The binder covered a strand near the C-terminus of a gammaproteobacterial TonB C-terminal domain-containing protein, along with a neighboring helix and loops. This surface mixed exposed backbone, hydrophobic patches and charged side chains.

Target sequence: MMKYSFAGLIGLFVISGCASTTTTAEYPNLPVTDNELAEAKWAELERFPARYPKQAVINSLEGCATVEYVITPDNQVQDISVVESTDTHFSAAAKDVVTNWKWSELPNNIVSEPVKTQTRFDFCMDKGNQACDTIEPEYSCPGEDIIYSRGMAR

Starting 64-residue minibinder: REIYFSFGDPKDEELFEAFVARIDELLEEYGGDEISAAEIARELREVQPIPLYVFTDDDDDDDQ

Computed backbone of the complex, before any changes:
């Protein structure tokens, strides 16, 4: 009974190259129902505005982003994507806030089948005492369902 | 040092003026060099429960 003890040689290799995963849309052909969330059946959803991106506020950058997404009967948000934006910081803020709305606090079956809708988020700076929606912006994004975020420096 | 704000755009001009006046009042009370963004945000939420973020160019946003 003889064994050679041998120092193991370990192929040192730790790979971090996880493959990118492409997420396939669950509802690729669902048409957009504009202004869905403005209907009274959604009144219990408080759609708080997107957070103005820090770098955009610091640089006094204004703009917009429109995102589209699907709402399911159990209030899941799926297939969120950017329709158009003037800056990637704005589209990131728009996607983030949509996912952070309190969907799980709503009753189920507000819709009986999945509905795709879109929301436009406008980001405006100093308008004096005027609301952001009183001045025609130089930027344009699609959608009539607009939520405004205001940035201010002091 | 500057302080930056992100908030929903109030449609009511009187509420907006009161909100801005409260901001200016808080900045005066704190003297401008020791205030934390979190403390300002807490005080402003008492005026009106609108979504709001407060930060400085030196702050990381990790704590809000």
């Amino acid at each position: 009974m003889m064994k050679y003890s041998f120092a193991g040689l370990i192929g040192l290799f730790v790979i971090s190259g996880c493959a990118s995963t492409t997420t396939t849309a669950e509802y690729p052909n669902l048409p957009v129902t504009d202004n869905e969330l403005a209907e009274a059946k959604w009144a219990e959803l408080e759609r708080f505005p997107a957070r103005y991106p820090k770098q955009a506020v610091i640089n006094s950058l204004e703009g917009c982003a429109t995102v589209e997404y699907v709402i399911t009967p159990d209030n899941q948000v799926q297939d969120i994507s950017v329709v158009e934006s003037t800056d990637t910081h704005f589209s990131a803020a728009a996607k983030d806030v949509v996912t952070n709305w309190k969907w799980s606090e709503l009753p189920n079956n507000i819709v009986s089948e999945p509905v795709k809708t879109q929301t436009r988020f406008d980001f405006c700076m100093d308008k004096g005492n005027q609301a952001c929606d009183t001045i025609e912006p130089e930027y344009s994004c699609p959608g009539e369902d607009i939520i405004y975020s205001r940035g201010m420096a002091r | 040092r500057e302080i930056y704000f992100s908030f929903g755009d109030p449609k009511d001009e009187e509420l907006f003026e009161a909100f801005v006046a409260r901001i200016d009042e808080l900045l005066e009370e704190y003297g401008g060099d020791e205030i934390s963004a979190a403390e300002i945000a807490r005080e402003l939420r008492e005026v009106q429960p609108i979504p709001l973020y407060v930060f400085t160019d030196d702050d990381d946003d990790d704590d809000q």

All structures and binding changes here came from computational prediction, with nothing measured in the lab.

At the start, the binder's first strand paired with the target's R150, M152 and R154. Its first helix reached the target's N129 and R154, while its second strand and tail met the target's R51, K54 and V57. Each step mutated the baseline, the best design up to that point.

In the F7H/G8Y variant, the predicted bond with the target was far weaker than in the baseline, and no reliable pose emerged. The binder's F7 had paired with the target's R150 backbone and rested against R150 and M152, while G8 only grazed the target. A more polar ring or a crowded loop could have been responsible.

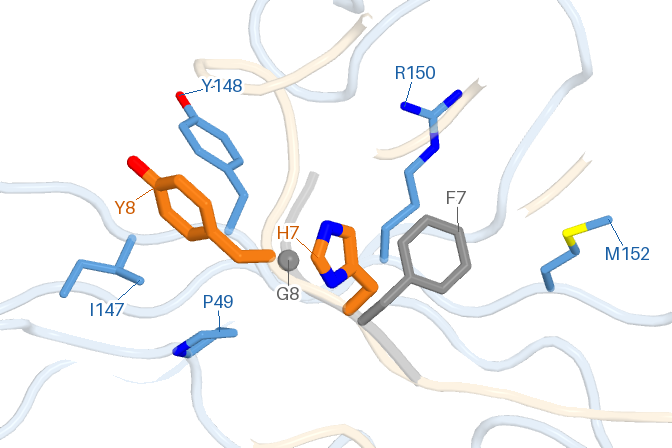
F7H/G8Y near the target's Y148, R150 and M152, with old side chains gray, new ones orange and target residues blue. Here and below, any dashes link polar atoms that lie close in one sampled model; a bond that most other predictions lack is treated as absent in the text.

With F16L present, the binder's hold was predicted to stay about the same. Leucine lay against the target's N129 and R150 just as phenylalanine had, suggesting that this helix position did not need an aromatic ring.

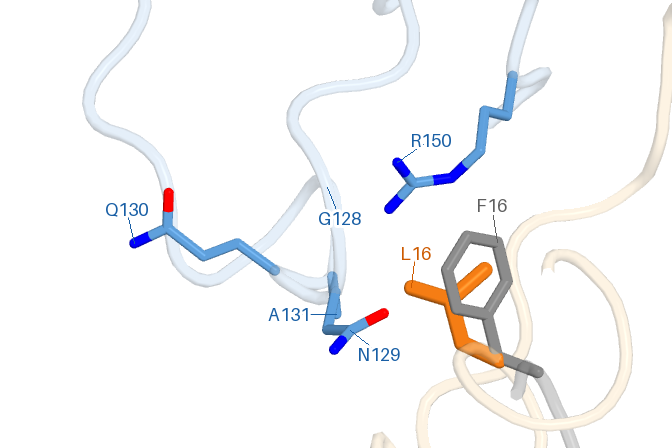
F16L near the target's N129 and R150.

Y4W/D24E was predicted to be highly unfavorable for binding, leaving no dependable pose. The binder's Y4 had nestled among the target's V57, I58 and A153, and D24 had formed a salt bridge with target R154. Since glutamate preserved the charge, tryptophan's bulk seemed the likelier problem, though neither was tested alone.

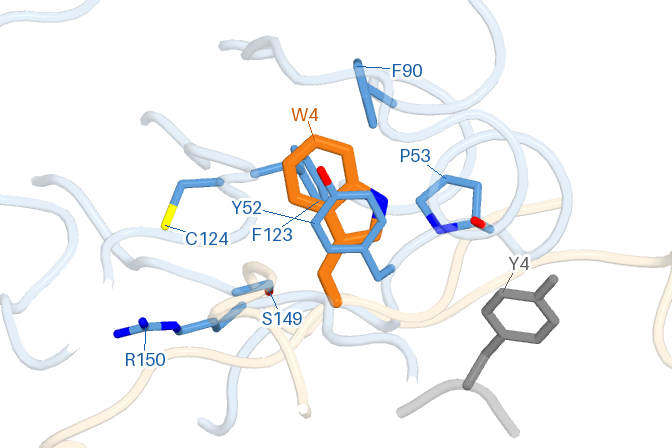
Y4W laid onto the earlier pose, near the target's Y52, F123 and R150.

Judged against the baseline, D9S/F16R/P51Q conferred diminished predicted binding. Serine replaced a salt bridge to the target's R150 with a hydrogen bond, arginine left target N129 and R150 to pair with D126, and glutamine kept proline's contacts with target F48 and P49. The binder's K11 and E17 also lost polar links, so the new salt bridge apparently did not offset the losses.

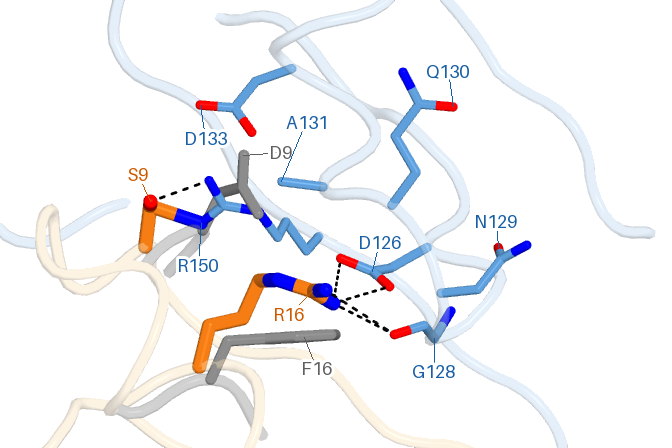
F16R and D9S near the target's D126, N129 and R150.

In the F5G/F7Y/E17Q variant, the modelled bond was weaker, and the binder could not be placed with certainty. Glycine removed a ring that had covered the target's M152 and R154, and its flexibility may have destabilized the strand. The added hydroxyl at binder position 7 and the amide replacing E17, which had hydrogen-bonded to target N129, could not be judged separately.

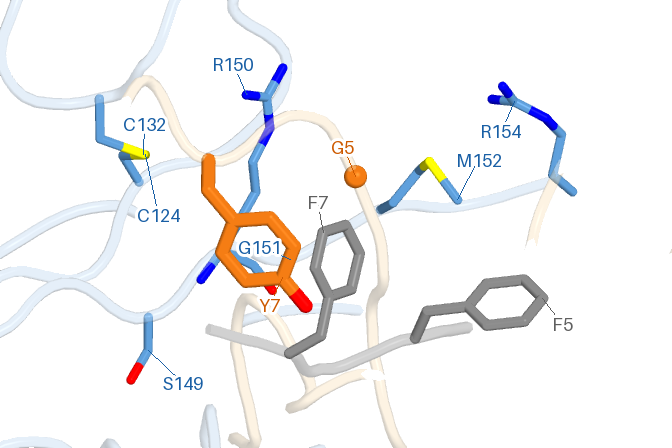
F7Y and F5G laid onto the earlier pose, near the target's R150, M152 and R154.

With D59Q, the binder's hold was expected to remain much as it was. This tail residue lost its backbone hydrogen bond to the target's K54 and now merely brushed it, so that link appeared dispensable.

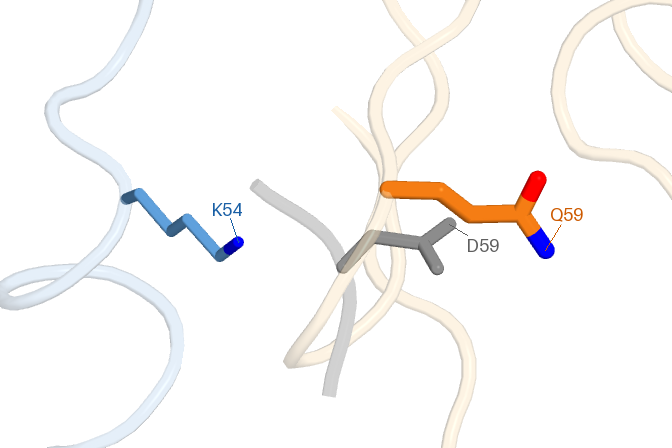
D59Q beside the target's K54.

D24N was roughly neutral for predicted binding. Removing this helix residue's charge broke its salt bridge with the target's R154, which evidently contributed little.

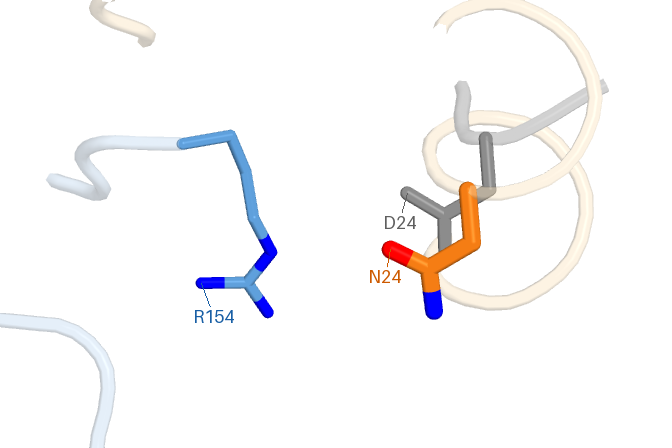
D24N beside the target's R154.

Against the baseline, D9E conferred no clear change in computed binding. The longer loop side chain kept the salt bridge to the target's R150 and reached Y148, but lost the hydrogen bond to the C132 backbone. The binder's K11 also parted from target D133, suggesting a forgiving set of contacts.

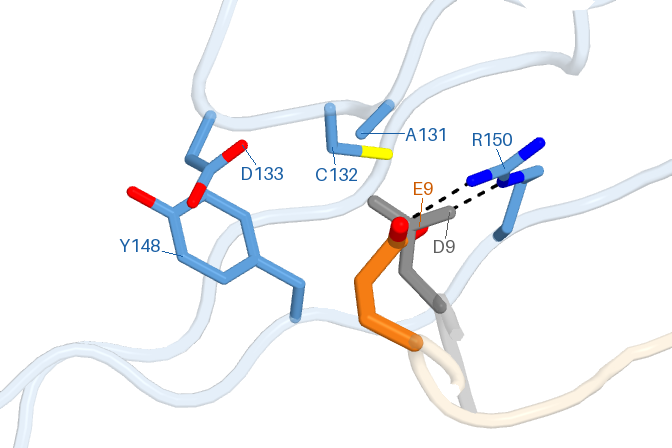
D9E near the target's C132, D133, Y148 and R150.

In the S6M/F16Q/P51M variant, the predicted bond was weaker. Methionine at binder position 6 reached the target's V57 but gave up serine's hydrogen bond to the Y52 backbone. Glutamine lost contact with target N129, and the other methionine lost target P49. Reduced helix packing and the missing hydrogen bond were both plausible causes.

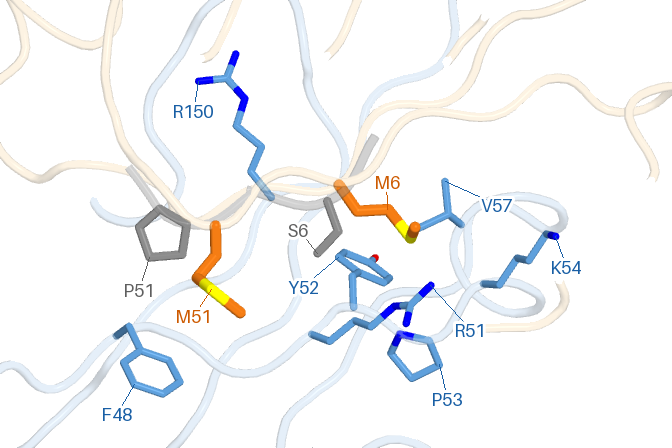
S6M and P51M near the target's F48, Y52 and V57.

With I35F, the modelled hold stayed about level. Neither side chain at this loop position made lasting contact with the target.

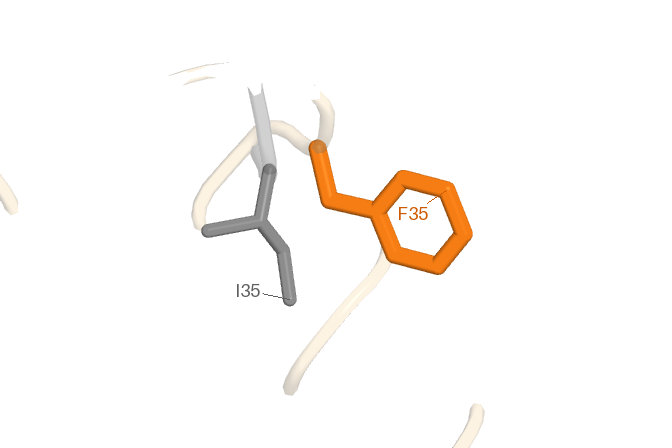
I35F, with no target residue close enough to be drawn.

L27Q was about neutral for predicted binding. Glutamine leaned on the target's R154 as leucine had, and the binder's I23 joined it, so this helix position seemed to tolerate polarity.

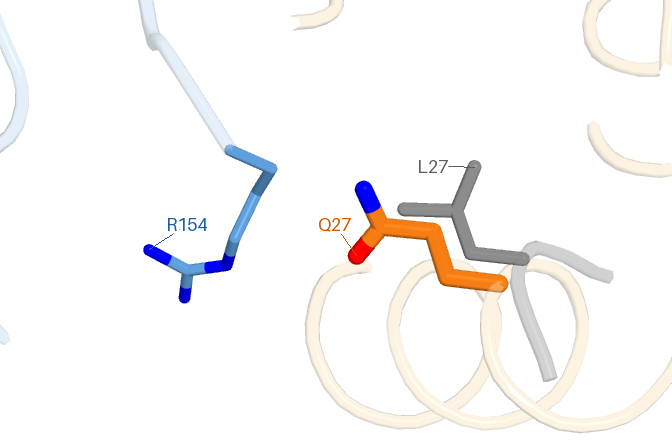
L27Q beside the target's R154.

Relative to the baseline, P10I/D57E conferred improved predicted binding and was carried forward. Isoleucine only skimmed the target's A131 and R150, whereas the longer glutamate settled against target I58, which aspartate had scarcely reached. That packing may have helped, as might freeing the loop from proline's constraint.

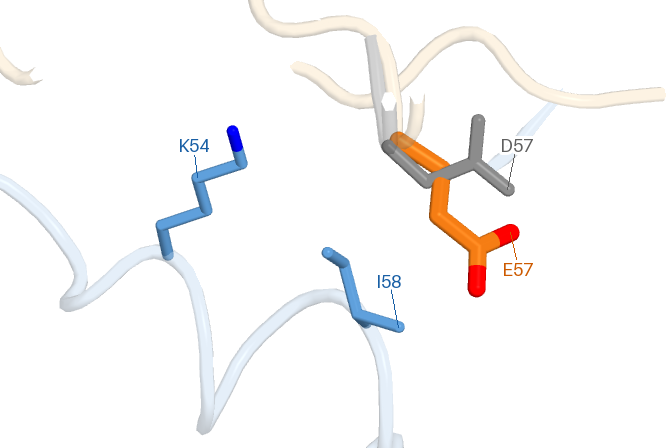
D57E near the target's K54 and I58.

In the F5L variant, the predicted bond was stronger, making this the new baseline. Leucine kept the backbone pairing and side-chain contact with the target's M152 but no longer reached R154, which the binder's I23 now touched. The smaller side chain may have let the helix sit closer.

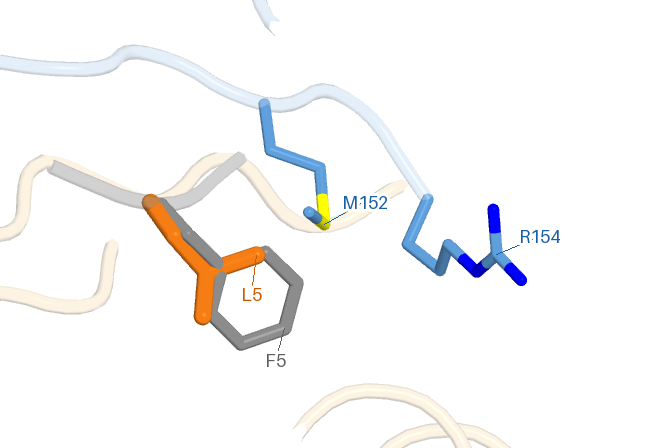
F5L near the target's M152 and R154.

With L5E, the hold was predicted to loosen sharply, and no credible pose remained. A carboxylate where leucine had covered the target's M152 would be costly to bury, which probably explained the loss.

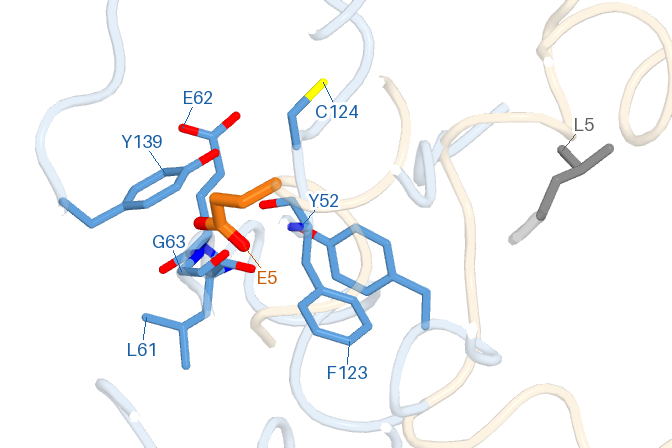
L5E laid onto the earlier pose, near the target's Y52, E62 and F123.

E2I/L5F was approximately neutral for computed binding. Isoleucine gained contact with the target's A153, while phenylalanine regained target R154 and the binder's I23 lost it. The new packing may have offset the return to phenylalanine, but the two effects were not separated.

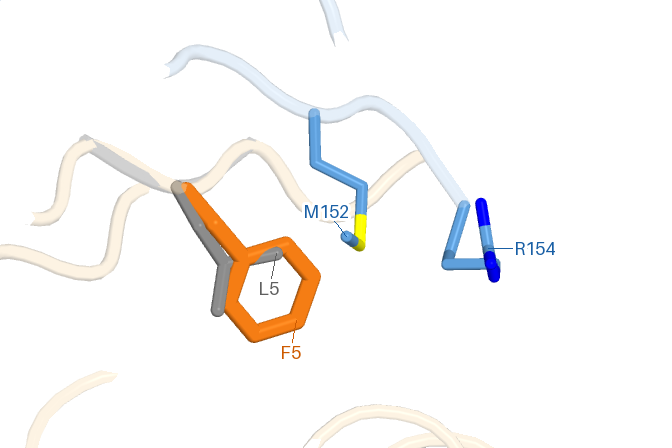
L5F near the target's M152 and R154.

Judged against the baseline, F7Y/D9A/E57L conferred improved predicted binding and was kept. Tyrosine retained the pairing with the target's R150, hydrogen-bonded to D126 and also touched G151. Alanine surrendered the salt bridge to target R150 but removed a negative charge close to target D133. Leucine offered target I58 a fully hydrophobic partner. Any of these could have contributed, and tyrosine's presence here suggested that the earlier F5G/F7Y/E17Q loss owed more to its companions.

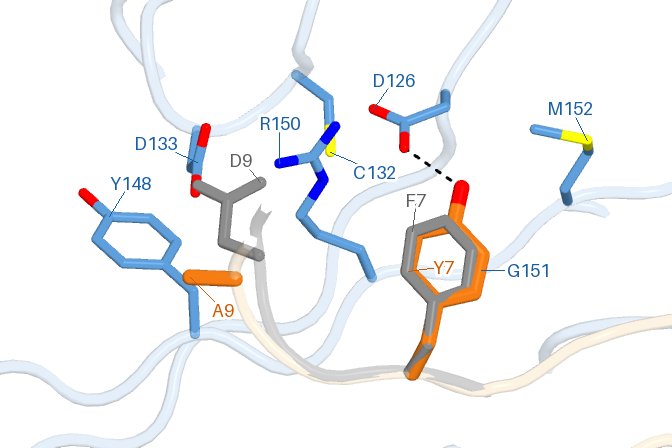
F7Y and D9A near the target's D126, D133, R150 and M152.

This design was the best overall. It differed from the start by F5L/F7Y/D9A/P10I/D57L, with far better predicted binding and a confidently modelled interface.

Final sequence: REIYLSYGAIKDEELFEAFVARIDELLEEYGGDEISAAEIARELREVQPIPLYVFTLDDDDDDQ

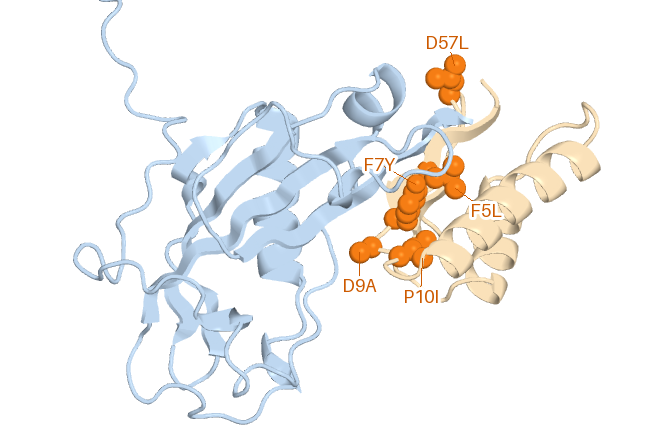
The final complex, with the target pale blue, the binder pale orange and side chains changed from the start as orange spheres.

Overall, the predictions favored a binder strand paired with the target's R150, M152 and R154. Binder position 5 needed a hydrophobic side chain over target M152, with leucine ahead of phenylalanine in the direct comparison and glutamate strongly disfavored. The best design also placed Y4 against target V57 and I58, S6 at the target's Y52 backbone, and Y7 within reach of target D126. Hydrophobic residues suited binder position 16, beside target N129, and binder position 57, beside target I58, while the salt bridges from binder positions 9 and 24 appeared expendable.

The substitutions to treat cautiously were tryptophan at binder position 4, glycine at 5, methionine at 6, histidine at 7, tyrosine at 8 and polar residues at 16. Each accompanied weaker predicted binding, though only in combination with other mutations.